Researcher: The target is a DUF1330 domain-containing protein from Alphaproteobacteria: MLPAQLLRNENELAVIKAIAQSGNDGPVLMLNLNRYKAGSGFPGDGIHGDYIAGLERFLPAVGGRILWRQPVHGQAVGEQNIDEILAAWYPSHQSFLDLSTAPGAAENYRLRGECVAYAVIHRCSGDQFPFSPSS

The starting minibinder is: MKGYKSGQFDEETIEEYVKVLKSSNGDYSNLEGMFYLFPPELVEEIAEYAKEAGDKINYDFLSKIIKSRQ

In silico complex, binder last:
Amino acid sequence: MLPAQLLRNENELAVIKAIAQSGNDGPVLMLNLNRYKAGSGFPGDGIHGDYIAGLERFLPAVGGRILWRQPVHGQAVGEQNIDEILAAWYPSHQSFLDLSTAPGAAENYRLRGECVAYAVIHRCSGDQFPFSPSS
Amino acid sequence: MKGYKSGQFDEETIEEYVKVLKSSNGDYSNLEGMFYLFPPELVEEIAEYAKEAGDKINYDFLSKIIKSRQ
Repeated sequence: MLPAQLLRNENELAVIKAIAQSGNDGPVLMLNLNRYKAGSGFPGDGIHGDYIAGLERFLPAVGGRILWRQPVHGQAVGEQNIDEILAAWYPSHQSFLDLSTAPGAAENYRLRGECVAYAVIHRCSGDQFPFSPSS
Repeated sequence: MKGYKSGQFDEETIEEYVKVLKSSNGDYSNLEGMFYLFPPELVEEIAEYAKEAGDKINYDFLSKIIKSRQ
């Protein structure tokens, strides 16, 4: 079976595509909850450092950017075992959909594959503070 | 350009993914996930490029992914 990080949620992607095609597309925050591979160098060294630096260089190709990220030091409730929360902002849902074909995508996804052991991405409102650069 | 013609995706985009696949030397353990995240039509164009280039190992890997998603 595929690892959790390999799963597309096709129903949610269909919603994202419908919004992108609606003529009323708007900003979106994709909240990434990541666990990194052993030996990745988290926080900030080795492959983790390369991945984050690469992501900061790559996201502008679609108008996106990292708004903030924070290491997870513990979970007061729940057992998700996450290393980092990373808030990736995009000016439109279409911008998110364009990631796999934007300039630099191949290197970005190569680094992500070497670095990230588990991830979920939550689609959140991107038009208000703290979920927008202009809030 | 042996038989490959650009489809709906930019040829440079396809070529960059092919470079990533070639650098793996058949070890796909860190790469397989991205091809399950991508639109199926993108994976199909990358596979067609590999096929036309005679890159059987990478073509077979991508064909497996394409088949498993059907």

Modeller: All structures and binding outcomes here are computed rather than measured.

Researcher: After Leu31→Val + Leu37→Phe, does the binder bind more or less avidly?

Modeller: Less avidly, by prediction. Binder position 37 keeps its backbone hydrogen bond to target Arg8, but position 31 stops grazing target Arg110, and binder Tyr36 leaves target Leu2. Either substitution could be responsible.

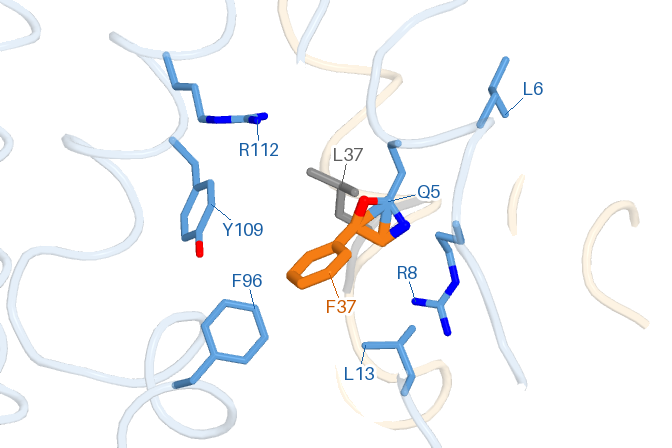
Leu37→Phe, with the old side chain gray, the new one orange, and target residues including Arg8 and Tyr109 blue. These views use one predicted model apiece and draw its polar contacts as dashes; the text counts only contacts that most of the models share.

Researcher: Is Tyr17→Phe + Gly33→Leu favourable for binding?

Modeller: No, it is predicted to be highly unfavourable, with no reliable pose. Phenylalanine lacks the hydroxyl with which binder Tyr17 probably bonds to the backbone of target Ser100, though added bulk at position 33 may also matter.

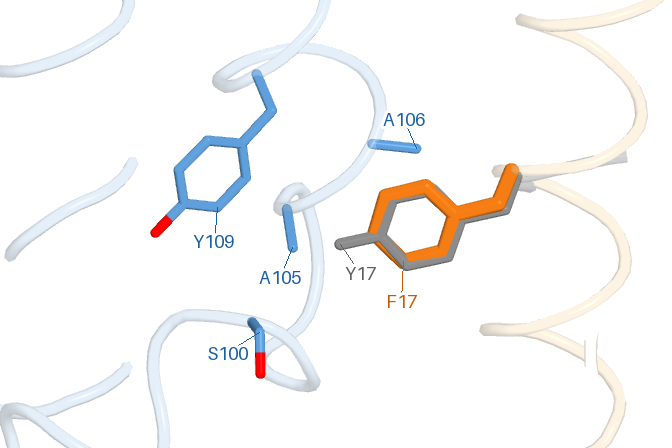
Tyr17→Phe beside target Ser100, Ala105 and Ala106.

Researcher: Does Pro39→Asn + Leu42→Thr bind more firmly than the template, our best design so far?

Modeller: No, far less firmly in the model, and its placement is uncertain. Binder Leu42 rests against target Ser100 and Thr101, packing that a smaller, polar threonine may lose. Removing proline could also loosen the binder's loop.

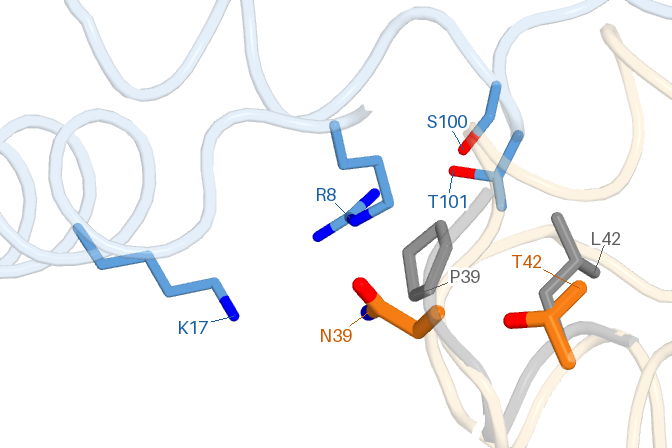
Pro39→Asn + Leu42→Thr laid onto the template's pose, near target Ser100 and Thr101.

Researcher: Does Gly33→Ser + Ser68→Glu reduce the binder's hold?

Modeller: No, the predicted hold becomes firmer, and both join the template. Neither new residue touches the target consistently, so contacts don't explain the gain. Replacing flexible glycine might steady the binder's second helix.

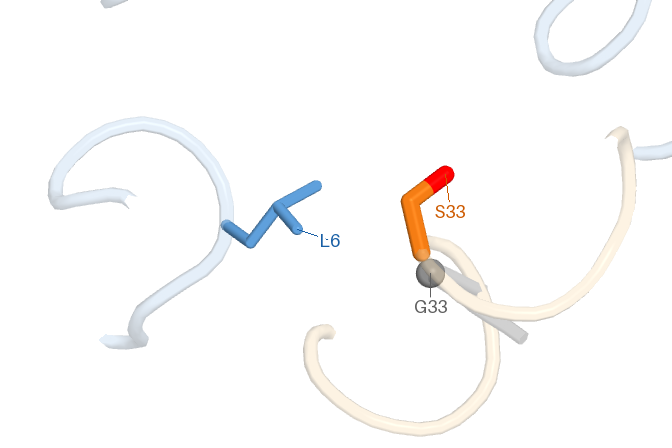
Gly33→Ser near target Leu6.

Researcher: Is Met34→Val affinity-enhancing, affinity-reducing or neutral?

Modeller: Affinity-enhancing, as computed, so it is carried forward. Both side chains lie against target Tyr109 from the second helix. Compact valine may make that contact with less flexibility to give up.

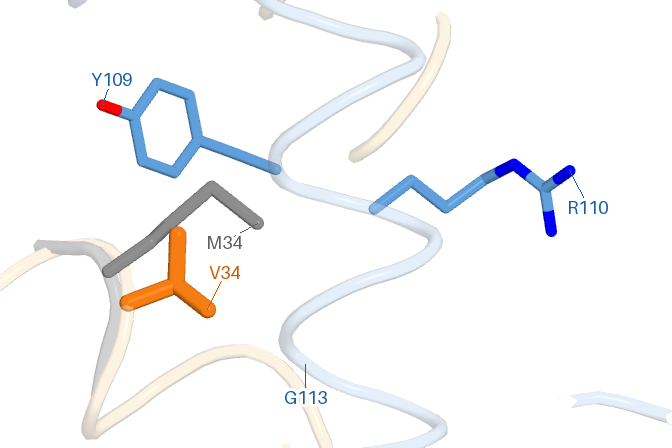
Met34→Val beside target Tyr109, Arg110 and Gly113.

Researcher: Can I order Thr13→Leu + Leu42→Gln without losing binding?

Modeller: No, binding is expected to drop sharply, and no dependable pose emerges. Both original residues touch target Thr101, so changing the size of one and the polarity of the other may spoil a shared fit.

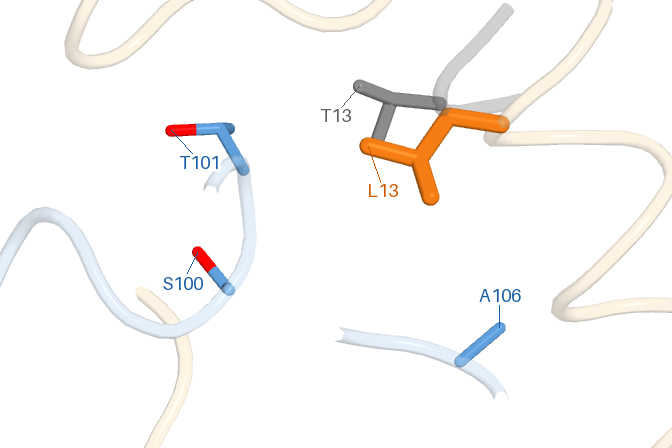
Thr13→Leu near target Ser100, Thr101 and Ala106.

Researcher: With Asn30→His + Leu42→Phe, is binding more or less avid?

Modeller: Much less avid, the prediction suggests. Binder position 30 loses its hydrogen bond to target Lys37, and position 42 leaves target Ser100. The binder shifts, perhaps to accommodate the rings, and its backbone bond to target Arg8 disappears.

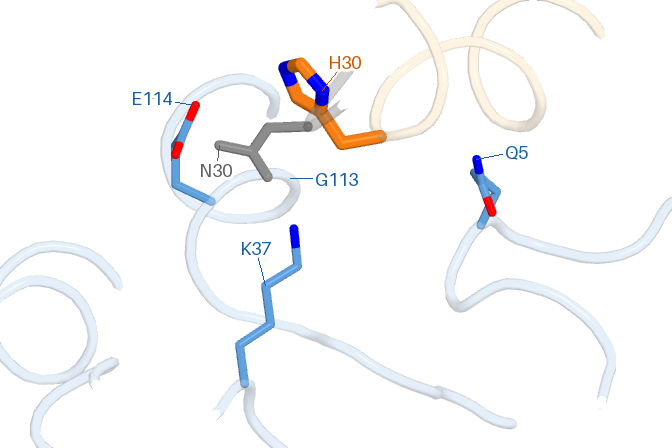
Asn30→His beside target Lys37, Gly113 and Glu114.

Researcher: Is Asn30→Met + Leu42→Ile a favourable change?

Modeller: No, strongly unfavourable as modelled, with no convincing placement. Methionine cannot replace asparagine's hydrogen bond to target Lys37, and isoleucine's different branching may fit poorly against target Ser100 and Thr101.

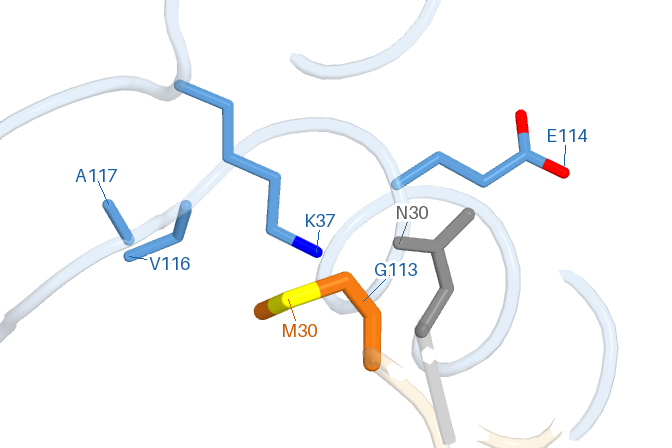
Asn30→Met laid onto the template's pose, near target Lys37 and Glu114.

Researcher: Does Asn30→Asp + Phe38→Ala leave the target more firmly bound?

Modeller: No, less firmly, by prediction. Binder Asp30 forms a salt bridge with target Lys37 but sits near the like charge of target Glu114. Alanine gives up the ring's packing against target Ser100 and Tyr109. Either cost might outweigh the bridge.

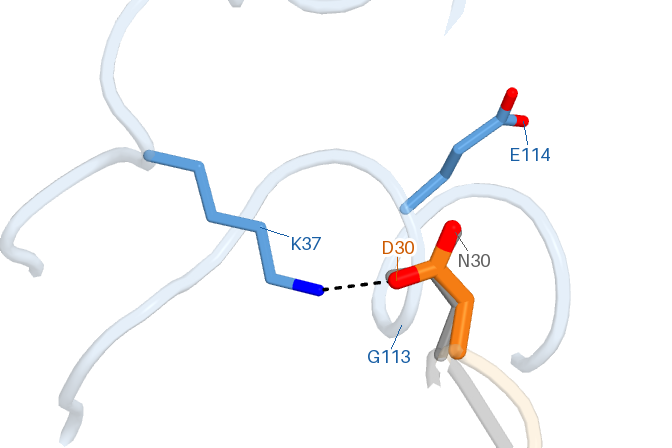
Asn30→Asp beside target Lys37, Gly113 and Glu114.

Researcher: Does Glu16→Leu + Tyr17→Lys weaken the hold?

Modeller: Yes, the computed hold is greatly reduced, and the pose is unresolved. Binder Tyr17 covers target Ala105 and Ala106, small nonpolar residues that probably suit a ring better than charged lysine. Position 16 may contribute too.

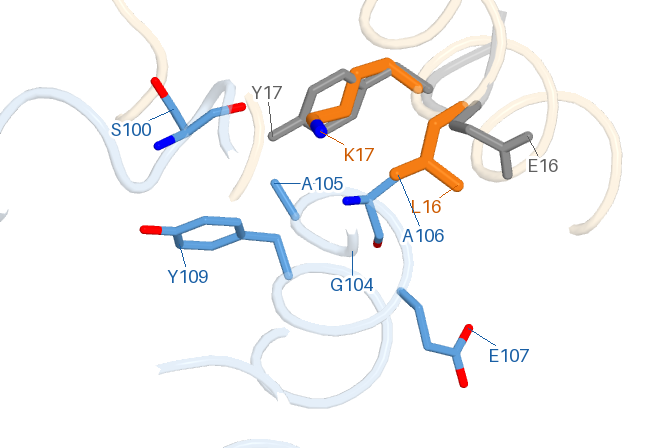
Glu16→Leu + Tyr17→Lys laid onto the template's pose, near target Ala105 and Ala106.

Researcher: Categorise Tyr36→Glu + Phe38→Trp by its effect on affinity.

Modeller: Strongly affinity-reducing in the model. Both new residues hydrogen-bond to target Arg8, but binder Leu37 loses its own bond there, and binder Tyr17 loses packing against target Ser100 and Ala105. The new contacts seem a poor exchange.

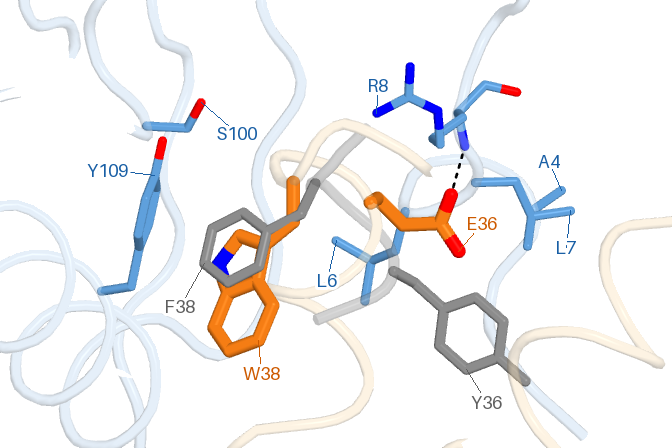
Tyr36→Glu + Phe38→Trp beside target Leu7, Arg8 and Tyr109.

Researcher: Can I order Asn30→Asp + Val34→Phe without worrying about binding?

Modeller: No, predicted binding falls steeply. Binder Phe34 reaches target Arg112 and Ile121, but the pose moves: binder Asp30 pairs with target Arg112 rather than Lys37, and binder Thr13 leaves target Thr101. The larger ring may displace the binder.

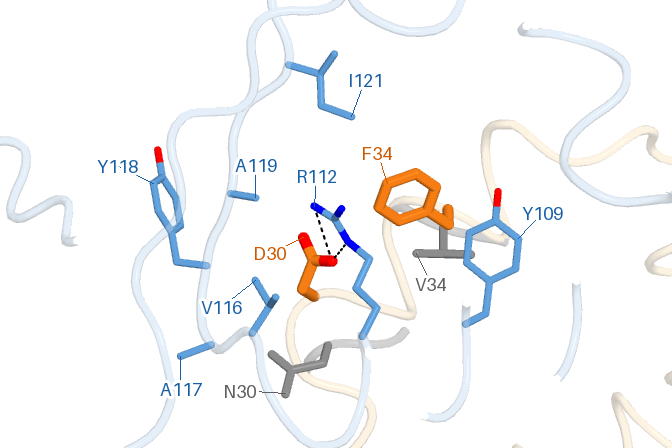
Asn30→Asp + Val34→Phe near target Tyr109, Arg112 and Ile121, with the template laid onto the mutant's pose.

Researcher: After Phe38→Tyr + Leu42→Met, does the mutant bind more or less avidly?

Modeller: Far less avidly, as computed. Binder position 38 loses target So­lid packing at Ser100, position 42 loses target Thr101, and binder Tyr17 packs less extensively. This patch appears sensitive even to conservative substitutions.

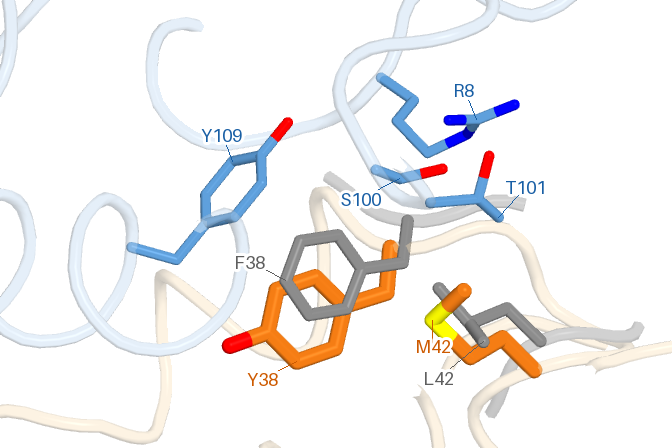
Phe38→Tyr + Leu42→Met beside target Ser100, Thr101 and Tyr109.

Researcher: Is Glu16→Lys favourable?

Modeller: No, it is predicted to be very unfavourable, leaving no trustworthy pose. Binder Glu16 only brushes target Ala106, so contacts don't explain this. Reversing the charge might disturb the first helix or longer-range attraction.

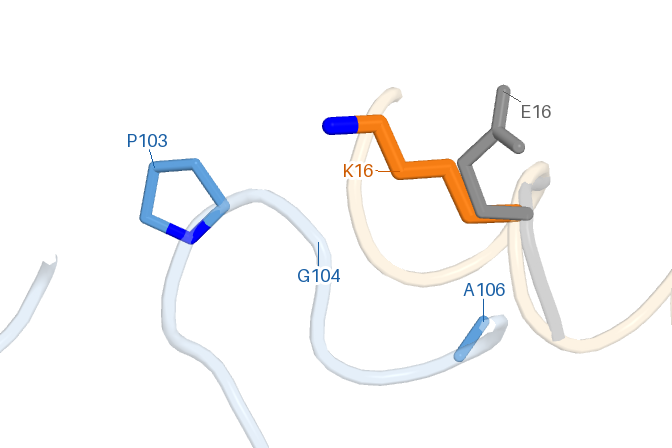
Glu16→Lys laid onto the template's pose, near target Gly104 and Ala106.

Researcher: Does Ser33→Glu + Phe38→Leu bind more firmly than the template?

Modeller: No, about as firmly in the model, so the template stays. Binder Leu38 retains target Tyr109. Some packing on target Ser100 and Thr101 goes, perhaps offset by binder Pro39 meeting target Ser100 and binder Glu33 meeting target Leu6.

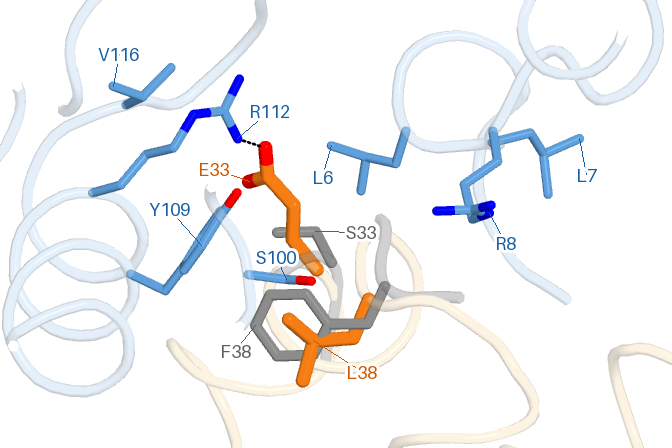
Ser33→Glu + Phe38→Leu beside target Leu6, Ser100 and Tyr109.

Researcher: Does Asn30→Tyr + Arg69→Lys reduce the hold?

Modeller: Yes, the predicted hold is much weaker, without a credible pose. Tyrosine may be too large to reproduce asparagine's bond to target Lys37, while lysine preserves the positive charge that lies near target Arg8 in the template.

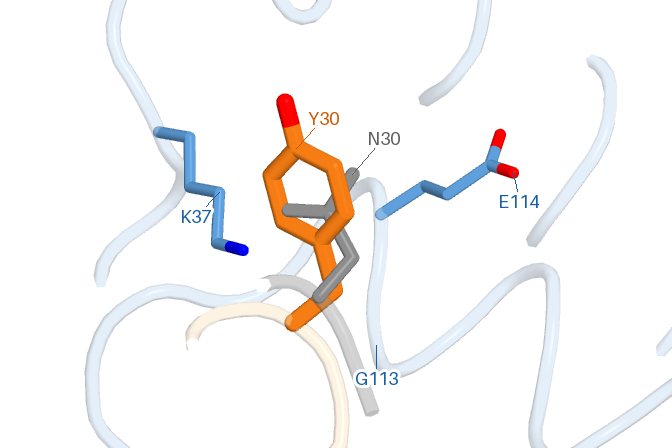
Asn30→Tyr near target Lys37, Gly113 and Glu114.

Researcher: How would you categorise Leu37→Arg + Arg69→Asn?

Modeller: Strongly affinity-reducing by prediction, with the placement in doubt. One positive charge near target Arg8 goes, but another replaces the leucine lying against target Leu7, plausibly trading nonpolar packing for repulsion.

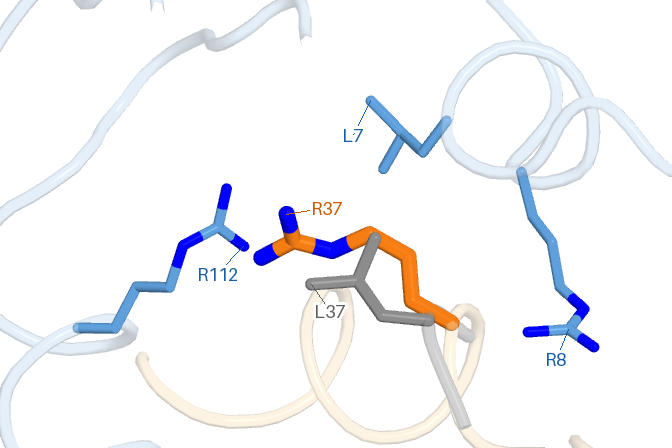
Leu37→Arg laid onto the template's pose, near target Leu7, Arg8 and Arg112.

Researcher: Can I order Val34→Leu + Leu37→Gln and expect to keep binding?

Modeller: No, modelled binding drops. Binder Leu34 adds contact with target Arg112, and binder Gln37 keeps the backbone bond to target Arg8 but loses target Leu7. Extra bulk at 34 or polarity at 37 could be the cost.

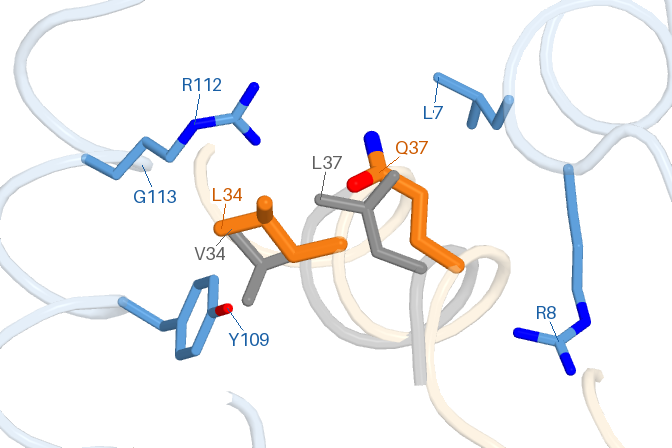
Val34→Leu + Leu37→Gln beside target Leu7, Tyr109 and Arg112.

Researcher: After Phe38→Leu + Pro40→Leu, is binding more or less avid?

Modeller: More avid, by prediction, and both are kept. Binder Leu38 still meets target Tyr109, binder Leu37 gains target Tyr109 and Arg112, and binder Pro39 gains target Ser100. Binder Leu40 makes no lasting contact, but since Phe38→Leu is neutral alongside Ser33→Glu, replacing the proline may help indirectly by letting the loop settle.

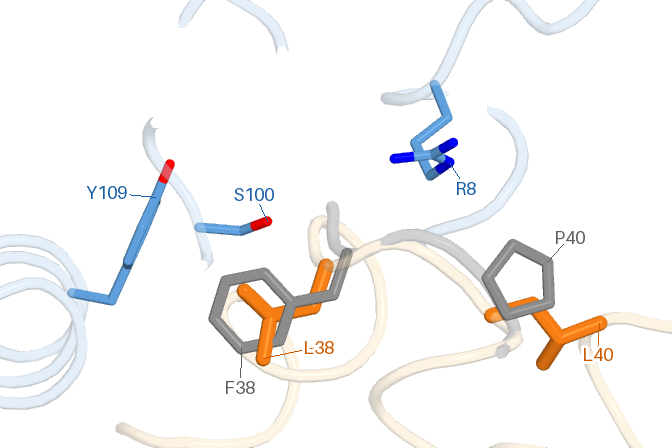
Phe38→Leu + Pro40→Leu near target Arg8, Ser100 and Tyr109.

Researcher: Which design is best overall?

Modeller: The one carrying Gly33→Ser + Met34→Val + Phe38→Leu + Pro40→Leu + Ser68→Glu, predicted to bind far better than the start, with a confidently modelled interface: MKGYKSGQFDEETIEEYVKVLKSSNGDYSNLESVFYLLPLELVEEIAEYAKEAGDKINYDFLSKIIKERQ

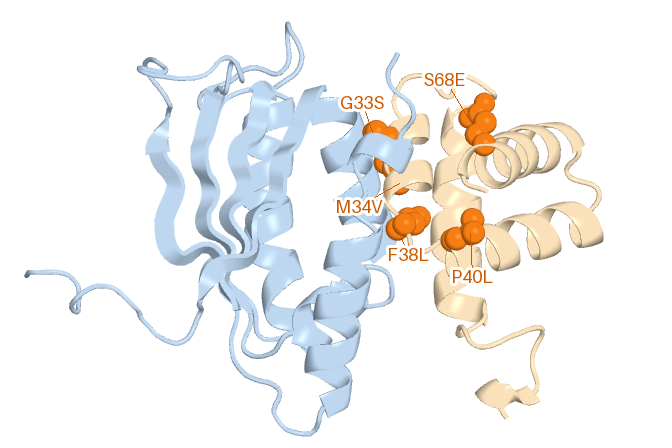
The final complex, with the target pale blue, the binder pale orange and the substituted side chains as orange spheres.

Researcher: What does this target want from a binder?

Modeller: The predictions favour modest nonpolar side chains around target Tyr109, supplied by binder Val34, Leu37 and Leu38. Hydrogen bonds flank them, from binder Tyr17 to the target's Ser100 backbone, binder Asn30 to target Lys37, and the binder's Leu37 backbone to target Arg8. Binder Phe9 and Thr13 cover target Thr101, binder Val20 meets target Ala106 and Arg110, and binder Pro39 and Leu42 rest on target Ser100.

In the binder, they favour keeping Glu16, Tyr17, Asn30 and Leu42, and avoiding lysine at 16, larger residues at 34, polar or aromatic ones at 37, and alanine, tyrosine or tryptophan at 38. Only Met34→Val and Glu16→Lys appear alone, so the other preferences are inferred from pairs. New contacts seem of little value when they displace the existing fit.